Designing a minibinder for a reverse transcriptase zinc-binding domain-containing protein

The target is a reverse transcriptase zinc-binding domain-containing protein from Eubrachyura, possibly a single domain of it.

Target sequence: MTTDLTDSLTNLQTTCNRHWDTELTDALQYTSLGRIRHDTRHHWWTHSPSRALDTAVTRLRIGHTRLNAHLHKLGMTDDPHCPWCPTYLDTPEHLLLQCPRHHSHRTALLQSLYPLLLRRPTLADLLGGSPDPGLAFKILKHTRTFLQKSGQLHRI

Starting binder: GLERLLRQLADFLEHMAQVRRILIEMIRENPDDERNLDLYLDMKDEFNRIFDRLRRRIIREAEREQ

Here is the predicted structure of the unmutated complex.
């Protein structure tokens, strides 16, 4: 029984990896990048601090973070709460808009955004949800500053 | 128990399939932008790390219940 389960899980993982690989290949098949880049390995020279901030913003936008509420949903932790606010779920909204641990950085963020929005920002605003691309870009810059200065990138 | 862990695995697979679909759409929209490609590969690595952890927990729990 355990051997059959192990084989089944291995086969499932292999199938998932094949799907990840074939979908990428199909997406790149006739592009300049796909013709030049023949493997799917990471290239070390393309990693930079600004990429880390871009990656964190994208992870927040797609809902795949290392915050405890998400890790709890995935079964990777027993406690879904903020490390500093034990009665509140550790969510992007809590991190960006609520947690008092980050009060000084949030105050700076809100002060920077007030001239742009003239109202309290929503999570969607902070993650680039404005239909005006110029406004979305300006807001995202301040969100990046918050993530960097609060020291929370490793949790995204 | 074992049923809970298998349900967690199923929920994880569904979530990551959605992440994959979103990232593929981003790549198709701008296929020369290496940032989206690199994130896709990062997510595949993260998928395997989490899968390996859940697999180990599932096997350990299955052996314990024998």
């Amino acid at each position: 029984m355990t051997t059959d389960l192990t084989d089944s899980l291995t086969n499932l993982q292999t199938t998932c990896n094949r799907h990840w690989d074939t979908e990428l290949t199909d997406a790149l098949q006739y592009t300049s990048l796909g013709r030049i880049r023949h493997d799917t390995r990471h290239h070390w020279w393309t990693h930079s601090p600004s990429r880390a901030l871009d990656t964190a913003v994208t992870r927040l936008r797609i809902g795949h973070t290392r915050l405890n509420a998400h890790l709890h949903k995935l079964g990777m932790t027993d406690d879904p709460h903020c490390p500093w606010c034990p009665t509140y779920l550790d969510t992007p909204e809590h991190l960006l808009l609520q947690c008092p641990r980050h009060h000084s950085h949030r105050t700076a963020l809100l002060q920077s955004l007030y001239p742009l929005l003239l109202r309290r920002p929503t999570l969607a605003d902070l993650l680039g949800g404005s239909p005006d691309p110029g406004l979305a870009f300006k807001i995202l810059k301040h969100t990046r500053t918050f993530l960097q200065k609060s020291g929370q990138l490793h949790r995204i | 128990g074992l049923e809970r862990l298998l349900r967690q695995l199923a929920d994880f697979l569904e979530h990551m399939a959605q992440v994959r679909r979103i990232l593929i759409e981003m790549i198709r929209e701008n296929p020369d932008d290496e940032r989206n490609l690199d994130l896709y590969l990062d997510m595949k690595d993260e998928f395997n790390r989490i899968f390996d952890r859940l697999r180990r927990r599932i096997i350990r729990e299955a052996e314990r219940e024998q």

Every structure and effect here is computed, and none rests on a binding measurement.

What verdict would you give H15D/F51Y? Binder H15 hydrogen-bonds to target H64 and H70, while F51 rests on target L9, L12 and Q13. Neutral; predicted binding is flat, so the starting design remains the parent, the best design so far and the basis of the next mutant. D15 only grazes its neighbours, but Y51 hydrogen-bonds to the target's L9 backbone, perhaps offsetting the loss.

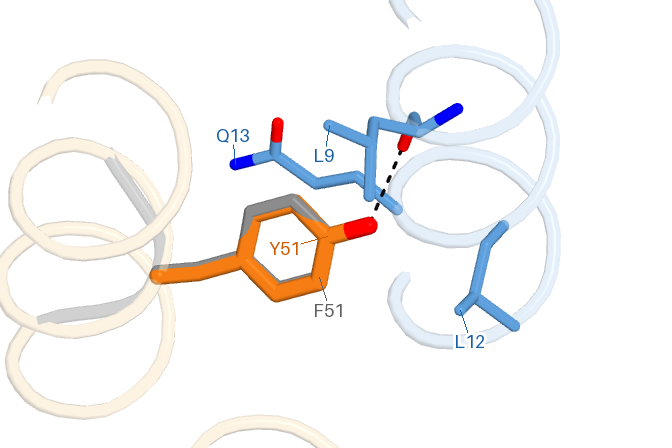
F51Y beside target L9, L12 and Q13, with the old side chain gray, the new one orange and target residues blue. Each close-up shows one of several predicted models, with close polar atoms joined by dashes; the text follows the consensus of the predictions, so the two can differ.

Would you expect D11E, at a binder position with no lasting target contact, to loosen the hold? No, the predicted hold is unchanged, and the parent stays. The longer acid finds no partner either.

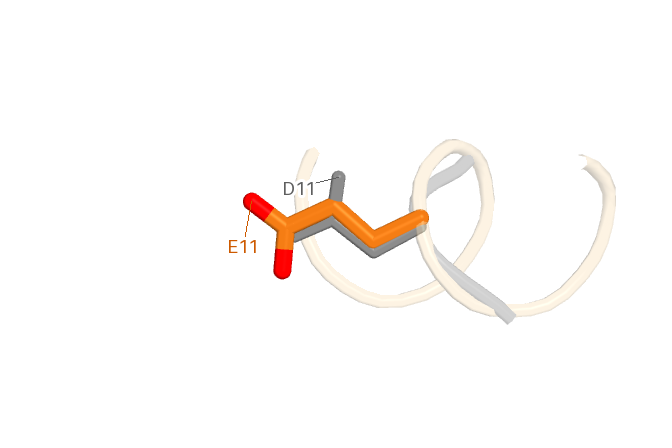
D11E, with no target residue near enough to draw.

Binder P31 lies against target T31, and E63 against target T2. Would P31E/E63Y tighten or loosen the grip? Neither, the prediction suggests, so the parent stands. Both contacts survive, and Y63 adds a hydrogen bond to T2 without evident benefit.

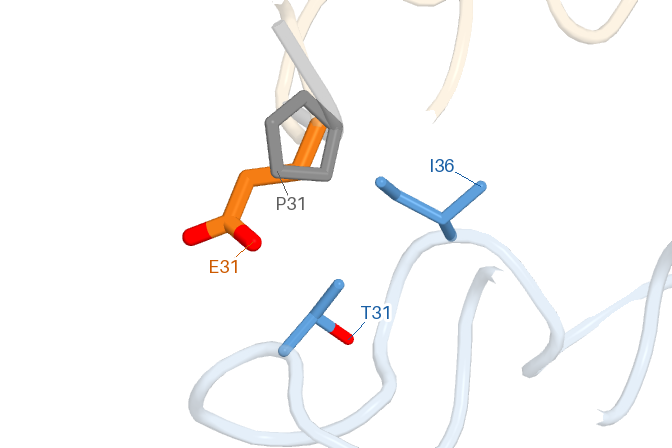
P31E with target T31 and I36.

Binder E46 forms salt bridges with target R59 and R66 and a hydrogen bond with target H64. How would you judge E46D? Neutral in the model, and it is set aside. The shorter acid gives up R66 but keeps R59 and H64, which may be the partners that matter.

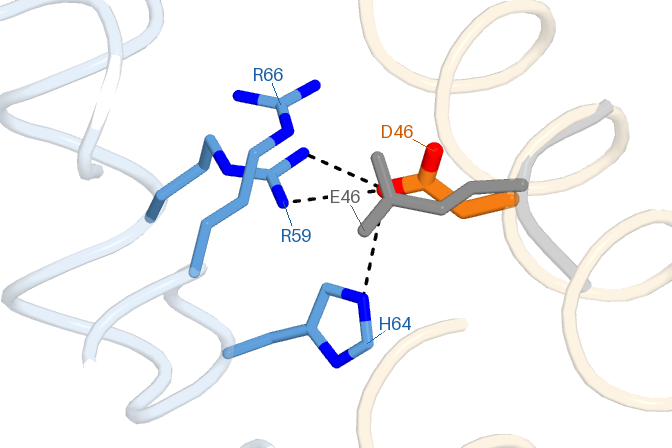
E46D with target R59, H64 and R66.

Binder L13 touches target L12, and I59 nestles against target L5, T6 and L9. Should L13Y/I59F loosen the hold? Yes, it is predicted to loosen, and the mutant is dropped. Y13 reaches target C16 as well, but F59 merely brushes T6. Either ring may be too bulky for its place against this target helix.

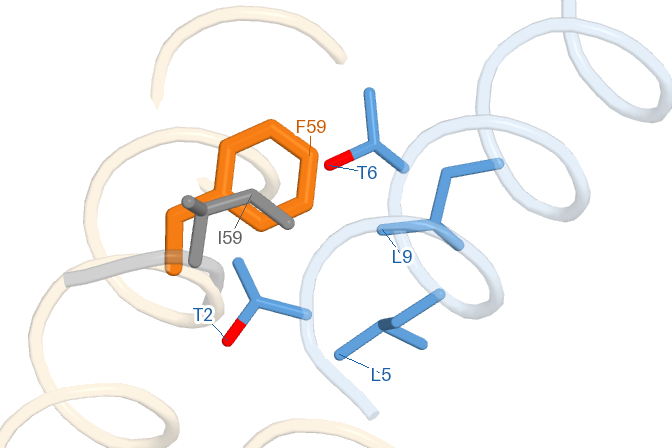
I59F with target T2, L5, T6 and L9.

Would E34K, which reverses the charge of a binder residue lying against target L33, tighten or loosen the grip? Tighten it, by prediction, and this mutant becomes the parent. K34 makes no steady contact with the target, so the contacts do not explain the gain.

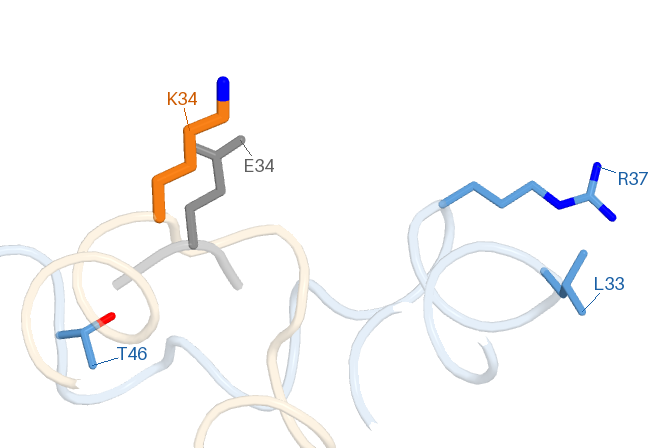
E34K with target L33, R37 and T46.

What is your verdict on F47H, where the binder's phenylalanine leans on target C16? Neutral; computed binding is level, and the parent is kept. H47 touches both C16 and target W20, so a smaller, more polar ring seems acceptable.

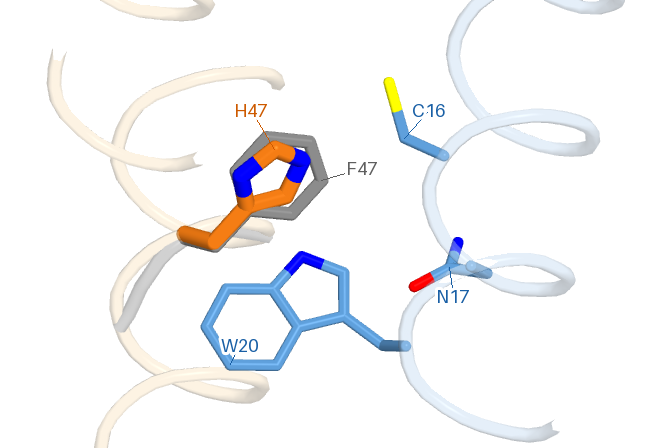
F47H with target C16, N17 and W20.

Binder H15 bonds to target H64 and H70, while R20 lies along target H19 and W20 and forms a salt bridge with target E23. Would you expect H15Q/R20Y to loosen the hold? Yes, the predicted hold is far weaker, and the mutant is discarded. Q15 loses the hydrogen bonds, Y20 keeps only W20, and binder M16 and M43 slip off that tryptophan. Since the H15D mutant lost the same bonds harmlessly, suspicion falls on losing the arginine, though neither replacement is tested alone.

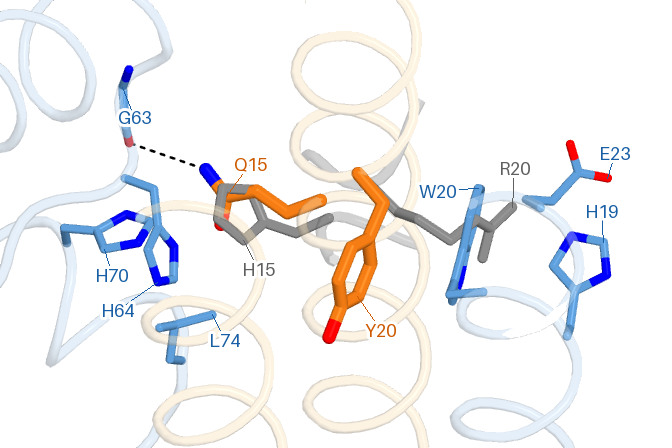
H15Q/R20Y with target H19, W20, E23, G63, H64, H70 and L74.

Binder E29 has no steady partner, while R55 touches target L9 and hydrogen-bonds to target T10 and Q13. Does E29A/R55K tighten or loosen the grip? Neither, likely, and the parent stays. A29 remains out of contact, and K55 keeps L9 and Q13, suggesting that the T10 bond is dispensable.

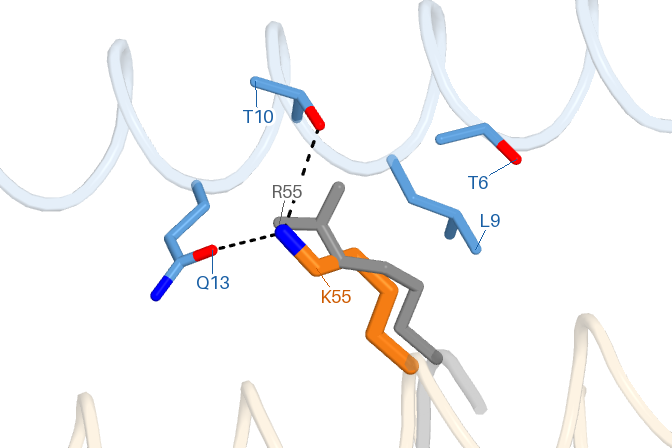
R55K with target T6, L9, T10 and Q13.

Binder L9 grazes target L9 and L12, and E46 engages target R59 and H64. What verdict would you give L9M/E46D? Favourable; predicted binding goes up, and both replacements enter the parent. M9 hardly meets the target and D46 keeps the same partners, but binder L39 now also rests on target T55 and R59. E46D alone was neutral in an earlier parent, so the gain may come from the methionine or from the combination.

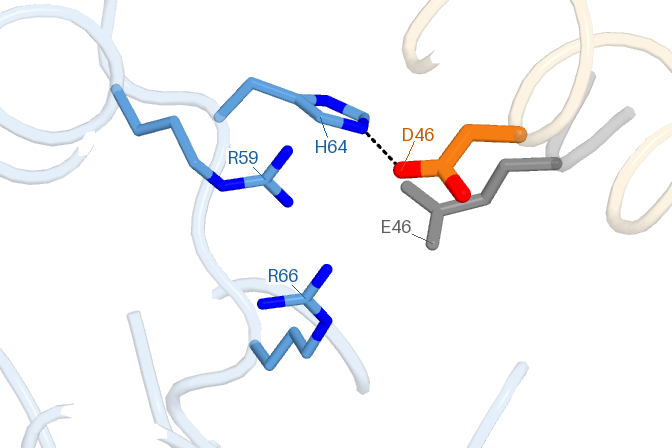
E46D with target R59, H64 and R66.

Binder D45 has no regular contact, whereas R53 lies on target M76 and hydrogen-bonds to the target's G75 backbone. Would D45E/R53F loosen the hold? No, the modelled hold is unchanged, as is the parent. E45 stays unpartnered, and F53 loses the bond but still covers M76, which may be enough.

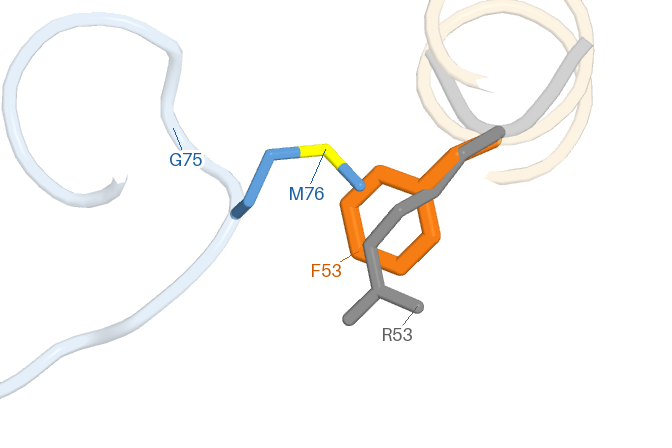
R53F with target G75 and M76.

Binder I50 also touches target M76, alongside R53 with its bond to target G75. Would I50L/R53Y tighten or loosen the grip? Neither, by prediction, so it is not kept. Both new side chains stay on M76 and the G75 bond goes, again suggesting that this patch accepts varied greasy surfaces.

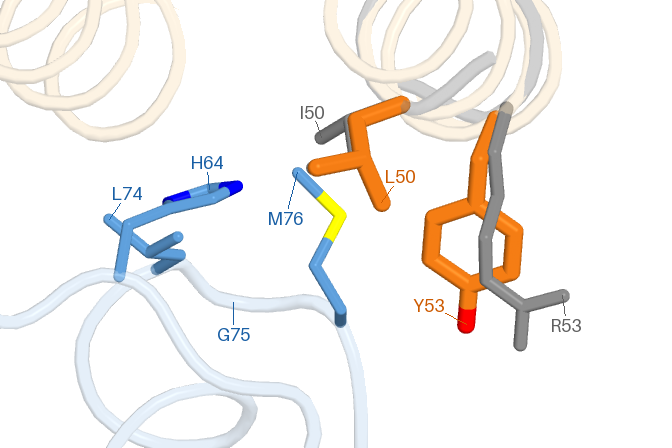
I50L/R53Y with target H64, L74, G75 and M76.

Binder K44 lies across target N17 and W20 and pairs with target D21, while F47 touches target C16. How would you rate K44R/F47Y? Strongly unfavourable; predicted binding drops sharply, and the parent stands. R44 keeps the salt bridge but leaves N17. Y47 trades C16 for W20 and a hydrogen bond to target H64, which binder H15 and M16 no longer touch. The added hydroxyl may displace them, though the arginine could share the blame.

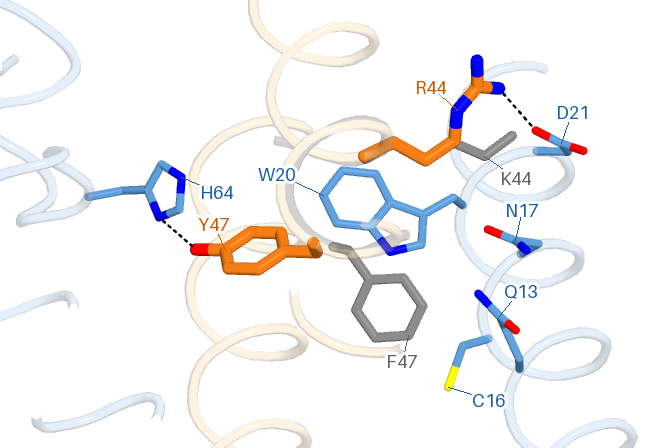
K44R/F47Y with target Q13, C16, N17, W20, D21 and H64.

Binder M43 sits against target W20 and H64, and R55 meets target L9 and Q13. Would you expect M43A/R55K to loosen the hold? No, the computed hold is about the same, and the parent is retained. K55 keeps both partners and A43 still touches W20, so the methionine's length appears unnecessary.

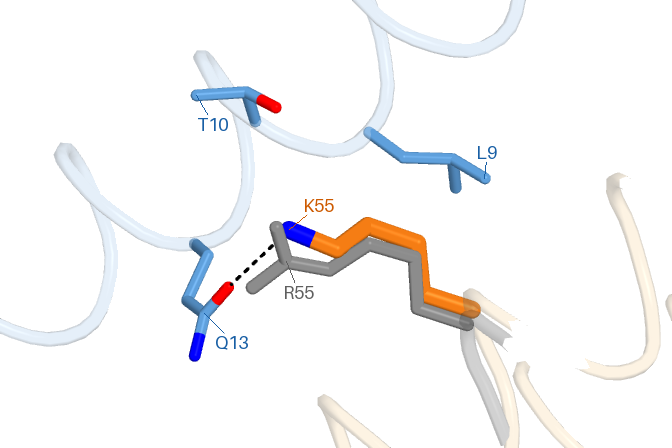
R55K with target L9, T10 and Q13.

With binder L13 on target L12 and M43 on target W20 and H64, would L13Y/M43Q tighten or loosen the grip? Loosen it greatly, the model says, and the mutant is dropped. Y13 again reaches target C16. Q43 leaves H64 and hydrogen-bonds to target R59, while binder D46 loses its bond to H64. The glutamine may disturb that polar network, but both L13Y mutants fare badly, so the tyrosine is suspect too.

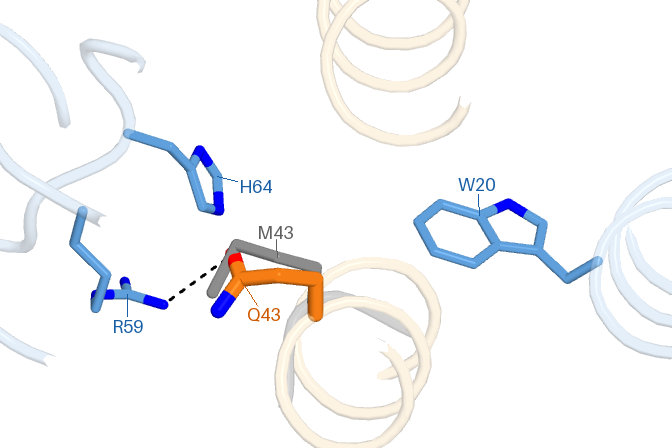
M43Q with target W20, R59 and H64.

Binder L54 just brushes target L74, while R55 touches target L9 and bonds to target Q13. What verdict does L54Q/R55E deserve? Favourable; predicted binding rises, and this is the new parent. Q54 hydrogen-bonds to the target's L74 backbone, and E55 keeps L9 but gives up Q13. An amide suits an available backbone group better than leucine does, which could explain the gain, although the charge reversal may also contribute.

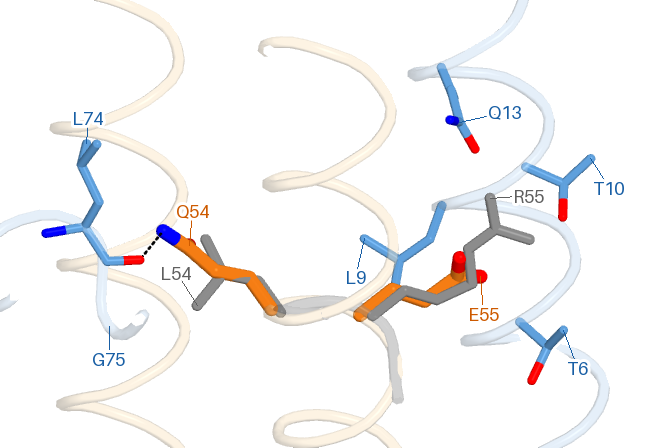
L54Q/R55E with target T6, L9, T10, Q13, L74 and G75.

Binder N48 hydrogen-bonds to target Q13 and N17, and I58 presses on target L5 and L9. Should N48Y/I58Q loosen the hold? Yes, the predicted loss is large, and the parent stays. Y48 lies on Q13 with a backbone hydrogen bond but loses N17, while Q58 scarcely reaches L5. Both plausibly hurt, since a ring replaces an amide among polar partners and an amide replaces a greasy side chain among leucines.

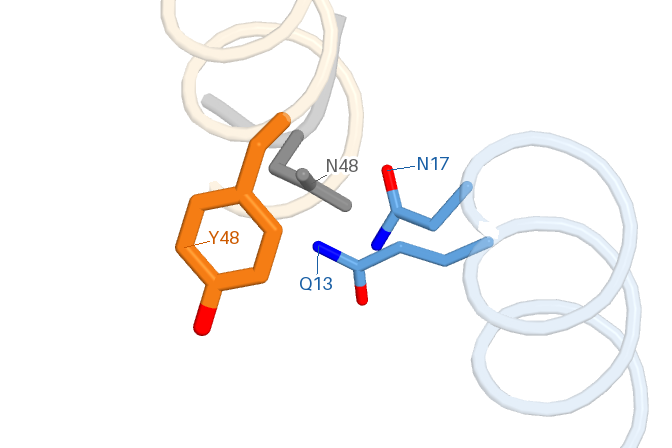
N48Y with target Q13 and N17.

Binder M26 rests on target T58, and D46 pairs with target R59 and bonds to target H64. Would M26F/D46N tighten or loosen the grip? Loosen it sharply, by prediction, so it is not adopted. F26 adds contact with target I62, while the uncharged N46 keeps H64 but loses the salt bridge. Both acids work at this position, so the missing charge is a likely cause, though the ring's bulk cannot be excluded.

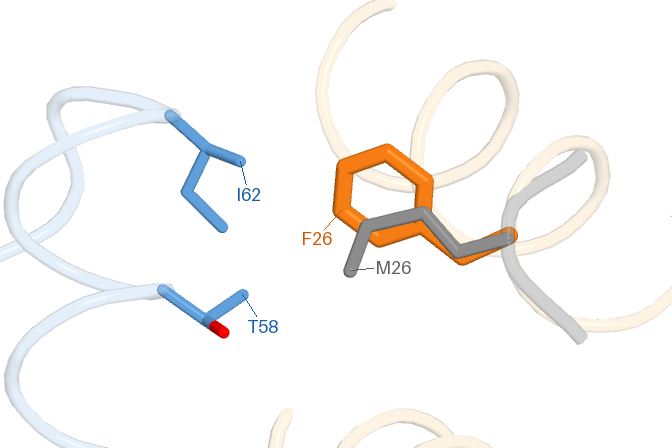
M26F with target T58 and I62.

The best design carries L9M/E34K/E46D/L54Q/R55E. It is predicted to bind far better than the starting binder, and its interface is modelled with confidence.

Final binder: GLERLLRQMADFLEHMAQVRRILIEMIRENPDDKRNLDLYLDMKDDFNRIFDRQERRIIREAEREQ

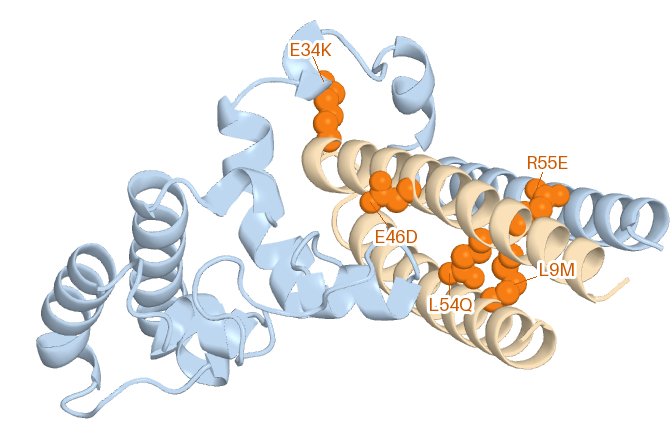
The whole final complex, with the target pale blue, the binder pale orange and side chains that differ from the start as orange spheres.

What does this target want? The predictions favour a binder that surrounds target W20 and H64, here with M16, Y40 and M43, and meets the nearby charges: binder R20 for target E23, K44 for target D21, and an acid at 46 for target R59. Along the target's first helix, they favour aliphatic side chains at binder 13, 58 and 59, an aromatic ring at 51, and asparagine at 48 for target Q13 and N17. Near target L74 and M76, they favour a greasy residue at binder 50 and glutamine at 54 to bond with the backbone. Binder K34 also helps in the model, as may M9, for reasons the contacts leave unclear, while positions 53 and 55 accept variety.

The predictions argue against tyrosine at binder 13, 20, 47 or 48, phenylalanine at 26 or 59, glutamine at 15, 43 or 58, arginine at 44, and removing the charge at 46. Each warning comes from paired replacements, so some of these may be harmless alone.